Substitutions in a minibinder against sigma-70 region 4

This site, on region 4 of sigma-70 from Lachnospiraceae, posed a problem of mixed chemistry. Its helices carried aliphatic and aromatic side chains among charged ones, so a binder had to cover nonpolar surface without burying unpartnered polar groups. All structures and changes in binding described here came from computation, and none was measured.

Target sequence: MEKDLLEQVYMEYMKPVYLYLFSLCHSHETAEDLTQETFLRALCSLEQTERILPWLLRVAKNLYIDVWRRERASRMQQERELTDEEEEILEQLIKKEQNRRLYGTILCLSDREREAVVLYYFAGFSQEEIGRQMEIGHGNVRVILHRAKRKLKEMLKESDGKRHGGSDTKRRV

Starting binder: MMEIEVLVRVAAKTDDEFFQNFLFRAMVKEGIKNGISLDVIEEMAKEEDPELGEKYRKVREAMEAQ

The two are predicted to dock like this:
Amino acid sequence: MEKDLLEQVYMEYMKPVYLYLFSLCHSHETAEDLTQETFLRALCSLEQTERILPWLLRVAKNLYIDVWRRERASRMQQERELTDEEEEILEQLIKKEQNRRLYGTILCLSDREREAVVLYYFAGFSQEEIGRQMEIGHGNVRVILHRAKRKLKEMLKESDGKRHGGSDTKRRV
Amino acid sequence: MMEIEVLVRVAAKTDDEFFQNFLFRAMVKEGIKNGISLDVIEEMAKEEDPELGEKYRKVREAMEAQ
Repeated sequence: MEKDLLEQVYMEYMKPVYLYLFSLCHSHETAEDLTQETFLRALCSLEQTERILPWLLRVAKNLYIDVWRRERASRMQQERELTDEEEEILEQLIKKEQNRRLYGTILCLSDREREAVVLYYFAGFSQEEIGRQMEIGHGNVRVILHRAKRKLKEMLKESDGKRHGGSDTKRRV
Repeated sequence: MMEIEVLVRVAAKTDDEFFQNFLFRAMVKEGIKNGISLDVIEEMAKEEDPELGEKYRKVREAMEAQ
């Protein structure tokens, strides 16, 4: 891979790779380490395809699964509250307040719902791409997203009070 | 070594402090993993930008203090 191309890949994709990994592991330290390893793997094996991000997130997920198998205790922390440091990191990574609030609410979803929604809203995946990434059927992706959207709408309405009620959870970052 | 060169150049181009510090930590970890002198990495950063070299050294020292 050319140095200039890899620099562009880092600059463009470090944020979405980090946010995807953080949504899986709920740990800044683990998300950071796996982000680093994802890009190190890209130096050796990045295929020139139309969509680089789906390839990167597949590498990222495979690395996460390896860590998860070895360190099951970190998996048990997936629903913990964000630390002050983690909140500050999200403020740097997600500039619009509505999108930060959405991402934080997404972190409270179940594992399948959370991954599907992050891929859809923050990584810009089609439902077909989500199905391939999560290794589930296309019809299942549609159902998961529909349920997740309803849950997010309710959760954002409750957390924001009446003045923010009715917001659509399908948004782009 | 090519990986470290890319990390240094990206760190010099980003104005996001979170990602810059992330890249400095990646440089230190990669250097240790591959037996590359951490002082050589600091010189690479200084050649790109003297302030970048100082920022790398602060992160390196914080990691070594553990």

The 66-residue binder met the target through its first two helices. Each variant was built on, and compared with, the template, meaning the best design up to that point.

M2W left predicted binding about the same. Methionine in the first helix had rested against target K3, whereas tryptophan reached target L6 and L43. The new nonpolar contacts brought no clear benefit, and the template was kept.

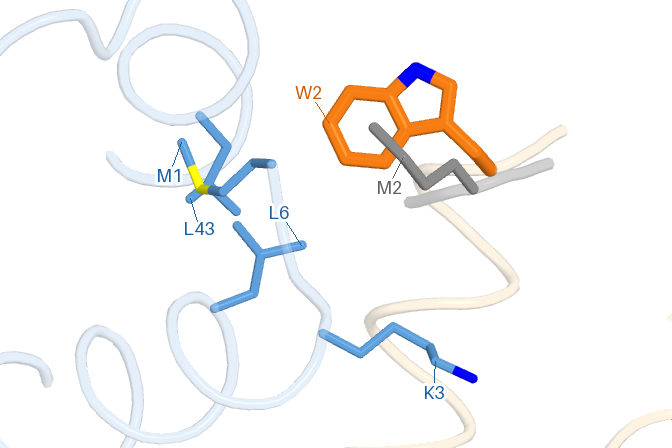
M2W beside target K3, L6 and L43, with the old side chain gray, the new one orange and target residues blue. Only one of the repeated predictions is pictured each time, with dashes for its possible hydrogen bonds; some don't hold up in repeat predictions, and the text doesn't count them.

F22R was predicted to bind far worse. The phenylalanine, in the second helix, had lain against target M14, E32, T35 and Q36, and with arginine no reliable binding arrangement emerged. Even with an acid nearby, a charge was probably a poor replacement for nonpolar cover.

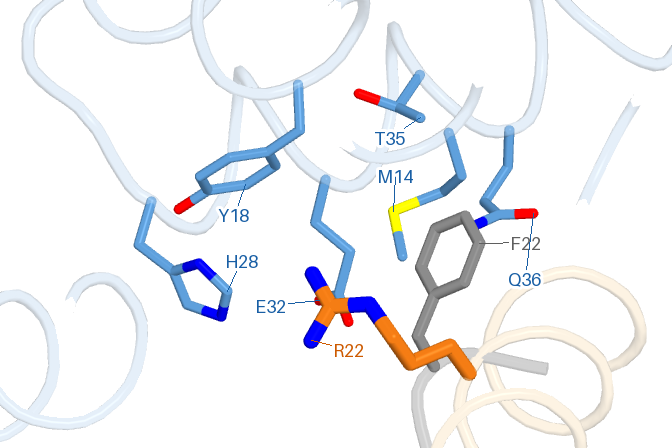
F22R with target M14, E32, T35 and Q36.

E30L was predicted to improve binding. Glutamate in the second helix had only grazed target L40, while leucine settled against it, a nonpolar pairing that likely explained the gain. Binder F18 also picked up target M14, and binder F19 target Y10. This variant became the template.

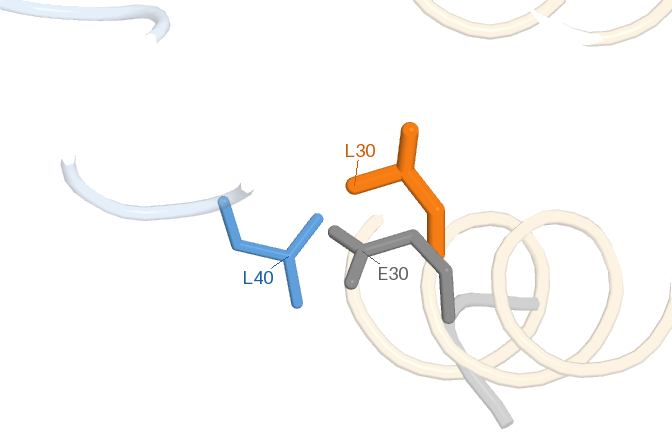
E30L next to target L40.

E17T scored level with the template and was not kept. Both side chains merely brushed target Q92, suggesting that this spot early in the second helix contributed little.

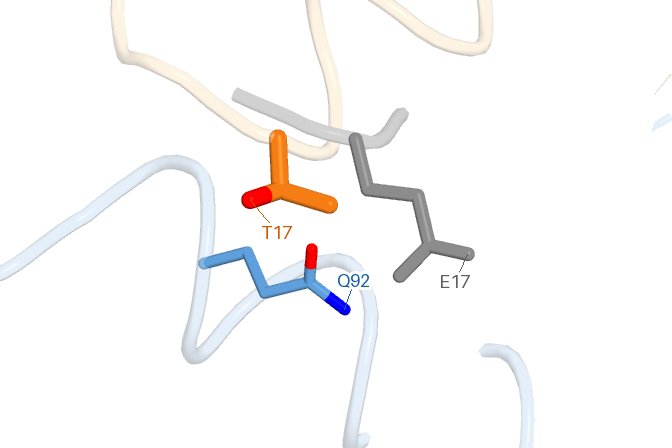
E17T near target Q92.

For F18K+F19W, predicted binding was much weaker. Binder F18 had nestled among target M14, Y18, H28, I89, Q92 and L93, and binder F19 against target Y10, M11 and M14. The variant could not be placed with confidence. Either the new charge or the larger ring might have been responsible.

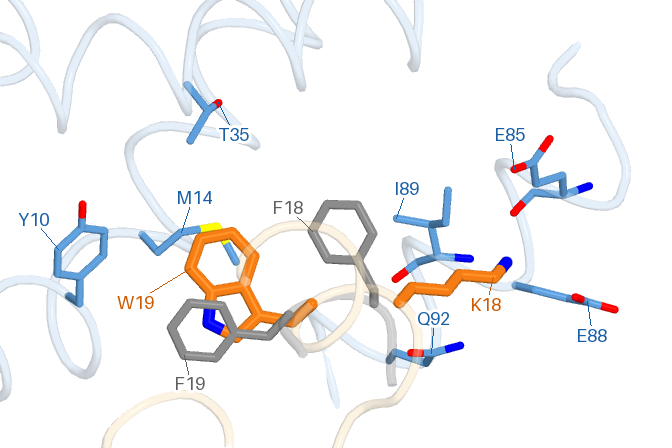
F18K+F19W, overlaid on the template's pose, with target Y10, M14, I89 and Q92.

F18L scored far below the template, and its position on the target was uncertain. Leucine kept the position nonpolar, so the broad, flat ring itself seemed necessary to span the pocket between target Y18, H28, I89 and L93.

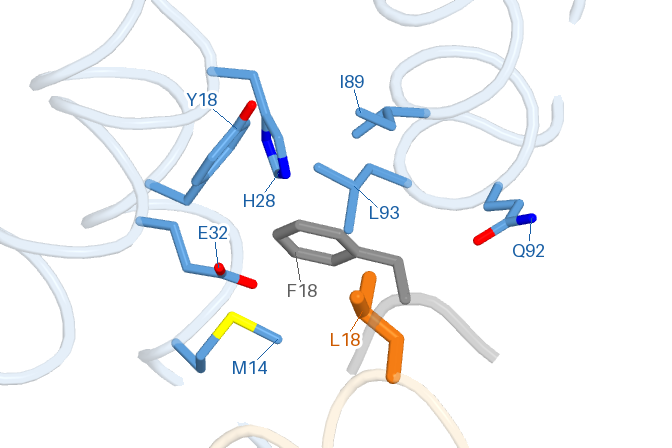
F18L among target Y18, H28, I89 and L93.

The predicted effect of V6T was strongly negative. Valine in the first helix had fitted against target K3, L6, E7 and Y10, and no dependable model of the complex survived the change. Threonine has nearly the same shape, which pointed to the cost of burying its hydroxyl.

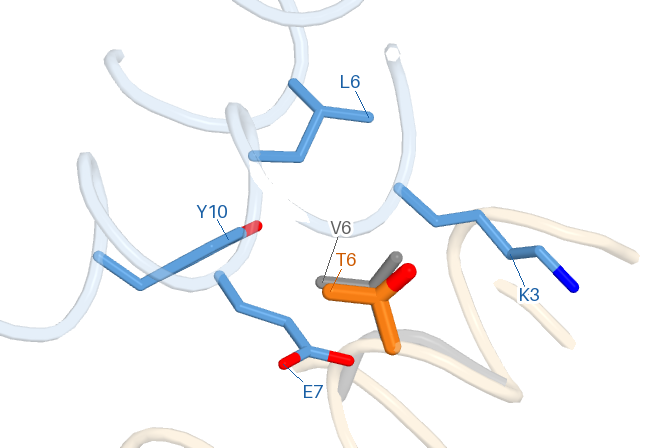
V6T, overlaid on the template's pose, with target K3, L6, E7 and Y10.

M2E was predicted to bind better. In this template the methionine had no consistent partner, whereas glutamate lay against target K3. Opposite charges may have helped, although no salt bridge was modelled. Binder L30 also reached target L43, and binder F22 target Y10. The template now carried M2E+E30L.

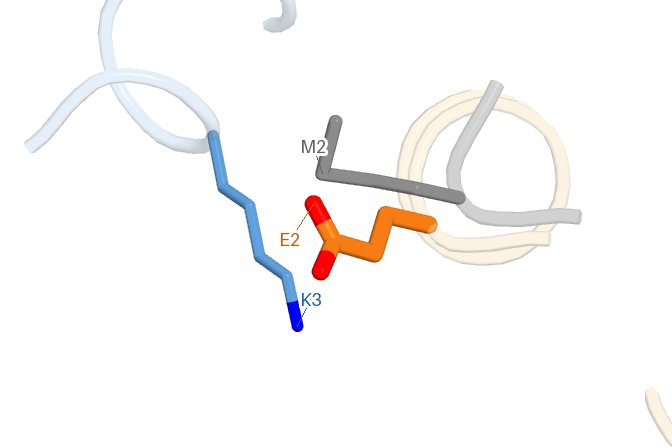
M2E beside target K3.

F19Y+A26G was predicted to impair binding severely. Tyrosine hydrogen-bonded to the backbone of target Y10 and M11 but gave up the phenylalanine's packing against Y10. Glycine, like alanine, hardly met target Q36, though it could have loosened the second helix. This variant could not separate the two effects.

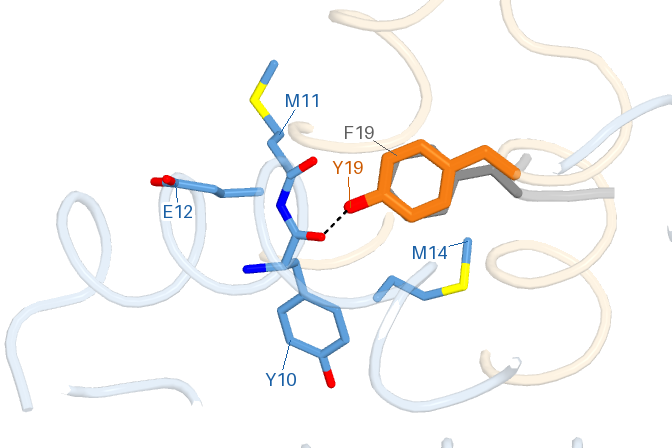
The F19Y substitution with target Y10, M11 and M14.

With K13V, predicted binding fell sharply. Lysine at the end of the first helix had formed a salt bridge with target E7, while valine touched target M11 instead. The binder shifted, and its F18 lost target M14, Y18 and H28, suggesting that the ion pair had helped to position the whole interface.

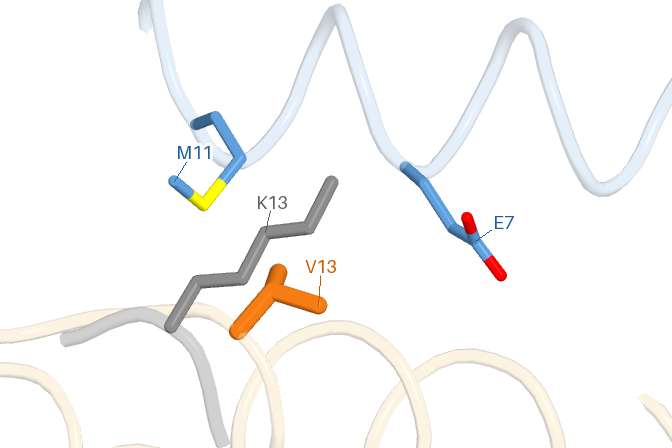
K13V with target E7 and M11.

E3A+L23I scored well below the template. Binder E3 had leaned on target L6, but alanine only skimmed target L43. Isoleucine at 23 retained leucine's contact with target Y10. Lost reach at 3 or beta-branching within the second helix could have mattered, but neither was isolated.

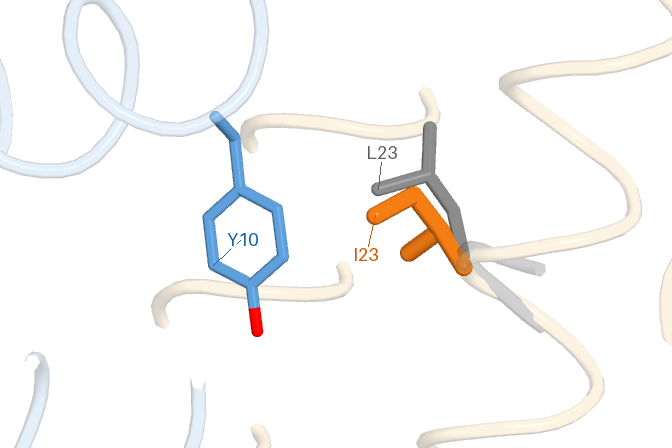
The L23I substitution against target Y10.

Predicted binding was far weaker for F18M+R25E, which yielded no trustworthy pose. It removed the ring from the pocket around target Y18 and put an acid where binder R25 had formed a salt bridge with target E32. Poorer filling and charge repulsion were both plausible causes.

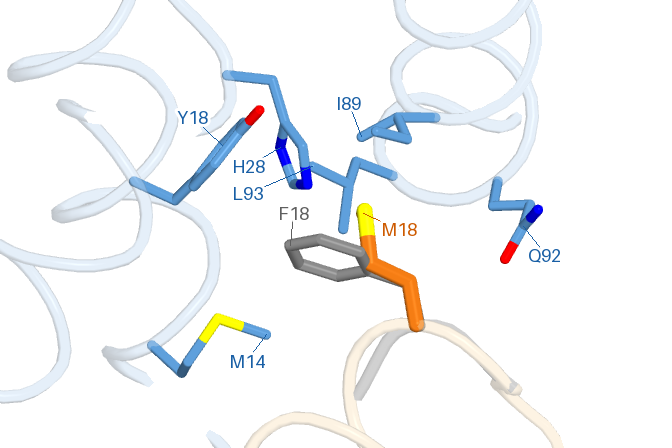
The F18M substitution, overlaid on the template's pose, with target Y18, H28, I89 and L93.

F19Y alone was predicted to bind much worse. Tyrosine again exchanged packing on target Y10 for hydrogen bonds to the backbone of target Y10 and M11, while binder F22 lost its contact with target Y10. Accommodating the hydroxyl apparently cost more than those bonds returned, even without A26G.

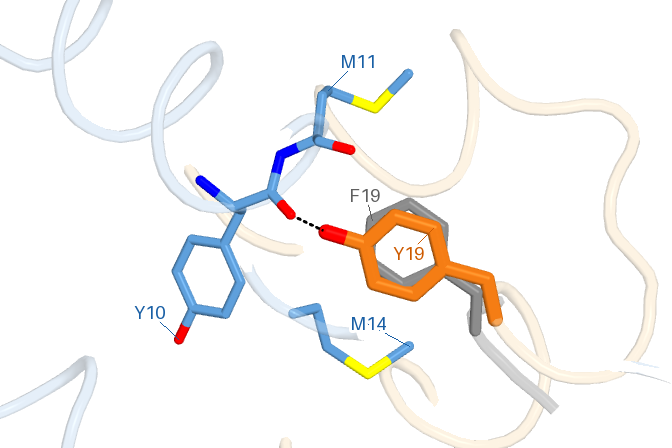
F19Y with target Y10, M11 and M14.

L30Q had a large negative predicted effect. Leucine had covered target L40 and L43, whereas glutamine held only L40. Since glutamate had also fared worse than leucine, this patch appeared to want a nonpolar partner, and not simply an uncharged one.

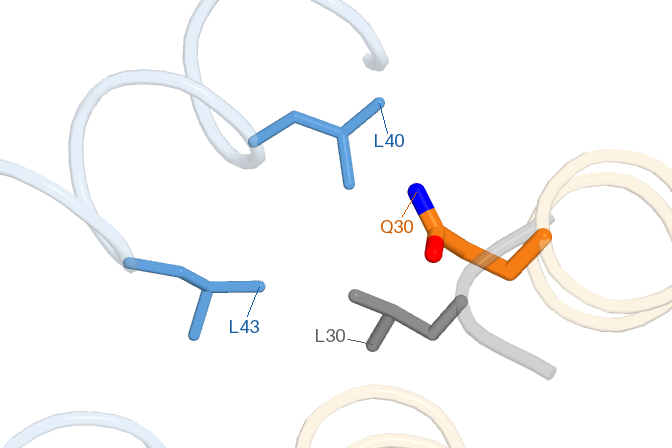
L30Q facing target L40 and L43.

F19Y+R25Y scored far below the template, with no credible placement on the target. It added a hydroxyl beside target Y10, M11 and M14 and removed the arginine that paired with target E32. F19Y was damaging by itself, so the share of R25Y remained unknown.

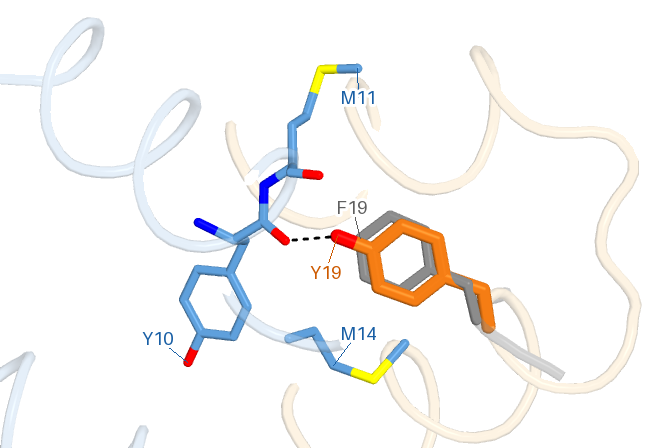
The F19Y substitution near target Y10, M11 and M14.

R9I was predicted to impair binding greatly. Arginine in the first helix had made a salt bridge with target E7, while isoleucine scarcely reached target K3 or E7. As at binder position 13, a short nonpolar side chain seemed unable to replace a long basic one facing this acid.

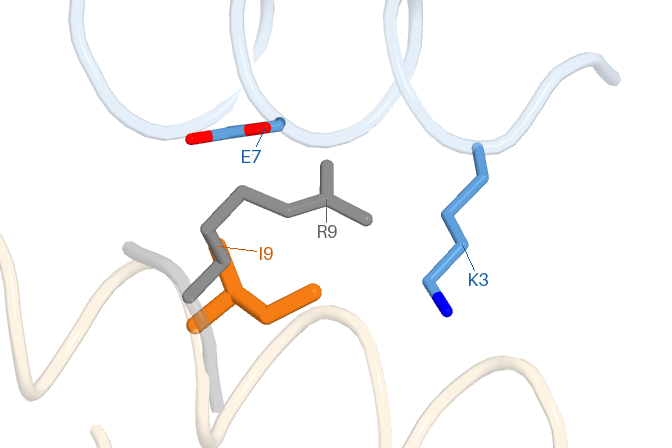
R9I with target K3 and E7.

For E3Y+F22M, predicted binding was stronger. Glutamate at 3 had touched only target L6, but tyrosine spread across target L6, Y10, F39, L40 and L43 and hydrogen-bonded to the backbone of target Q36. Methionine at 22 kept target M14 and exchanged target Y10, T35 and Q36 for Y18 and E32. One ring may have moved in as the other withdrew, although neither substitution was tested alone. Both entered the template.

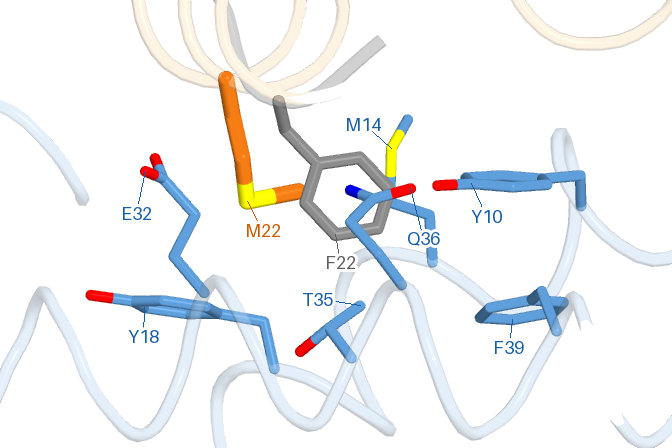
The F22M substitution with target Y10, M14, Y18, E32 and Q36.

On the new template, F19Y was predicted to bind far worse. The phenylalanine now sat against target M14, K15, Y18 and L93. Tyrosine turned toward the backbone of target Y10 and M11, hydrogen-bonding there and keeping only M14 of those partners. The hydroxyl appeared to pull the ring from its seat.

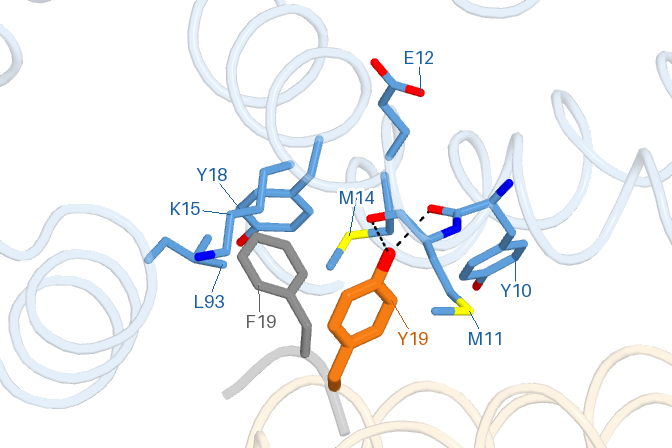
F19Y among target Y10, M11, M14, K15, Y18 and L93.

F19Y+E61D also scored far below the template. This time tyrosine made no hydrogen bond to the target, retaining target M14 and L93 but losing K15 and Y18. Position 61, in the binder's fourth helix, had no stable target contact with either acid, so the tyrosine was the likelier cause.

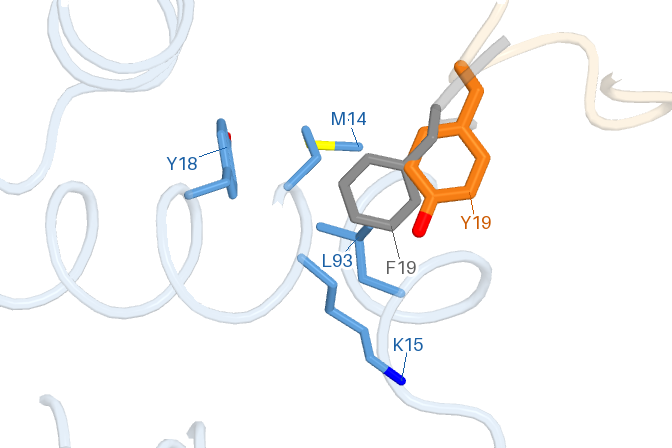
The F19Y substitution with target M14, K15, Y18 and L93.

The best design was M2E+E3Y+F22M+E30L. It was predicted to bind far better than the starting binder, and its interface was modelled with confidence.

Final binder: MEYIEVLVRVAAKTDDEFFQNMLFRAMVKLGIKNGISLDVIEEMAKEEDPELGEKYRKVREAMEAQ

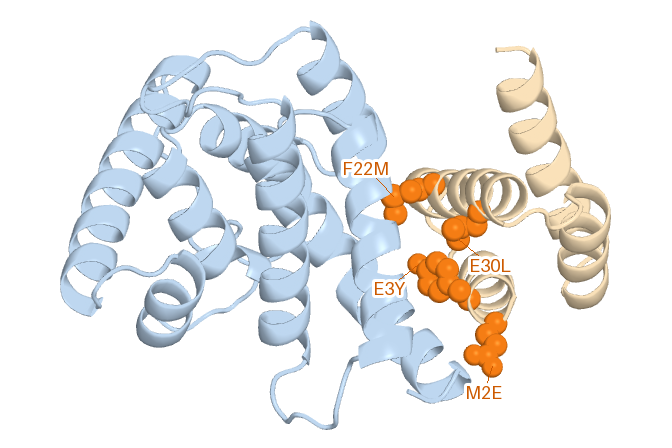
The final complex, with the target pale blue, the binder pale orange and the side chains that differ from the start as orange spheres.

The predictions favored a nonpolar center with complementary charges around it. In the binder, that meant phenylalanine at 18 against target Y18, H28, I89 and L93, phenylalanine at 19 over target M14, valine at 6 against target L6, and leucine at 30 toward target L40. Tyrosine at 3, reaching target Y10, F39 and L43, was favored as a pair with methionine at 22. At the edge, the predictions favored binder R9 and K13 facing target D4 and E7, and glutamate at 2 near target K3. Binder R25 remained paired with target E32, though it was never changed alone.

They disfavored smaller or nonaromatic residues at 18, hydroxyls at 6 and 19, arginine at 22, polar side chains at 30 and short nonpolar replacements for the bases at 9 and 13. Tyrosine at 19 was disfavored on each template that received it, even when it gained hydrogen bonds to the target.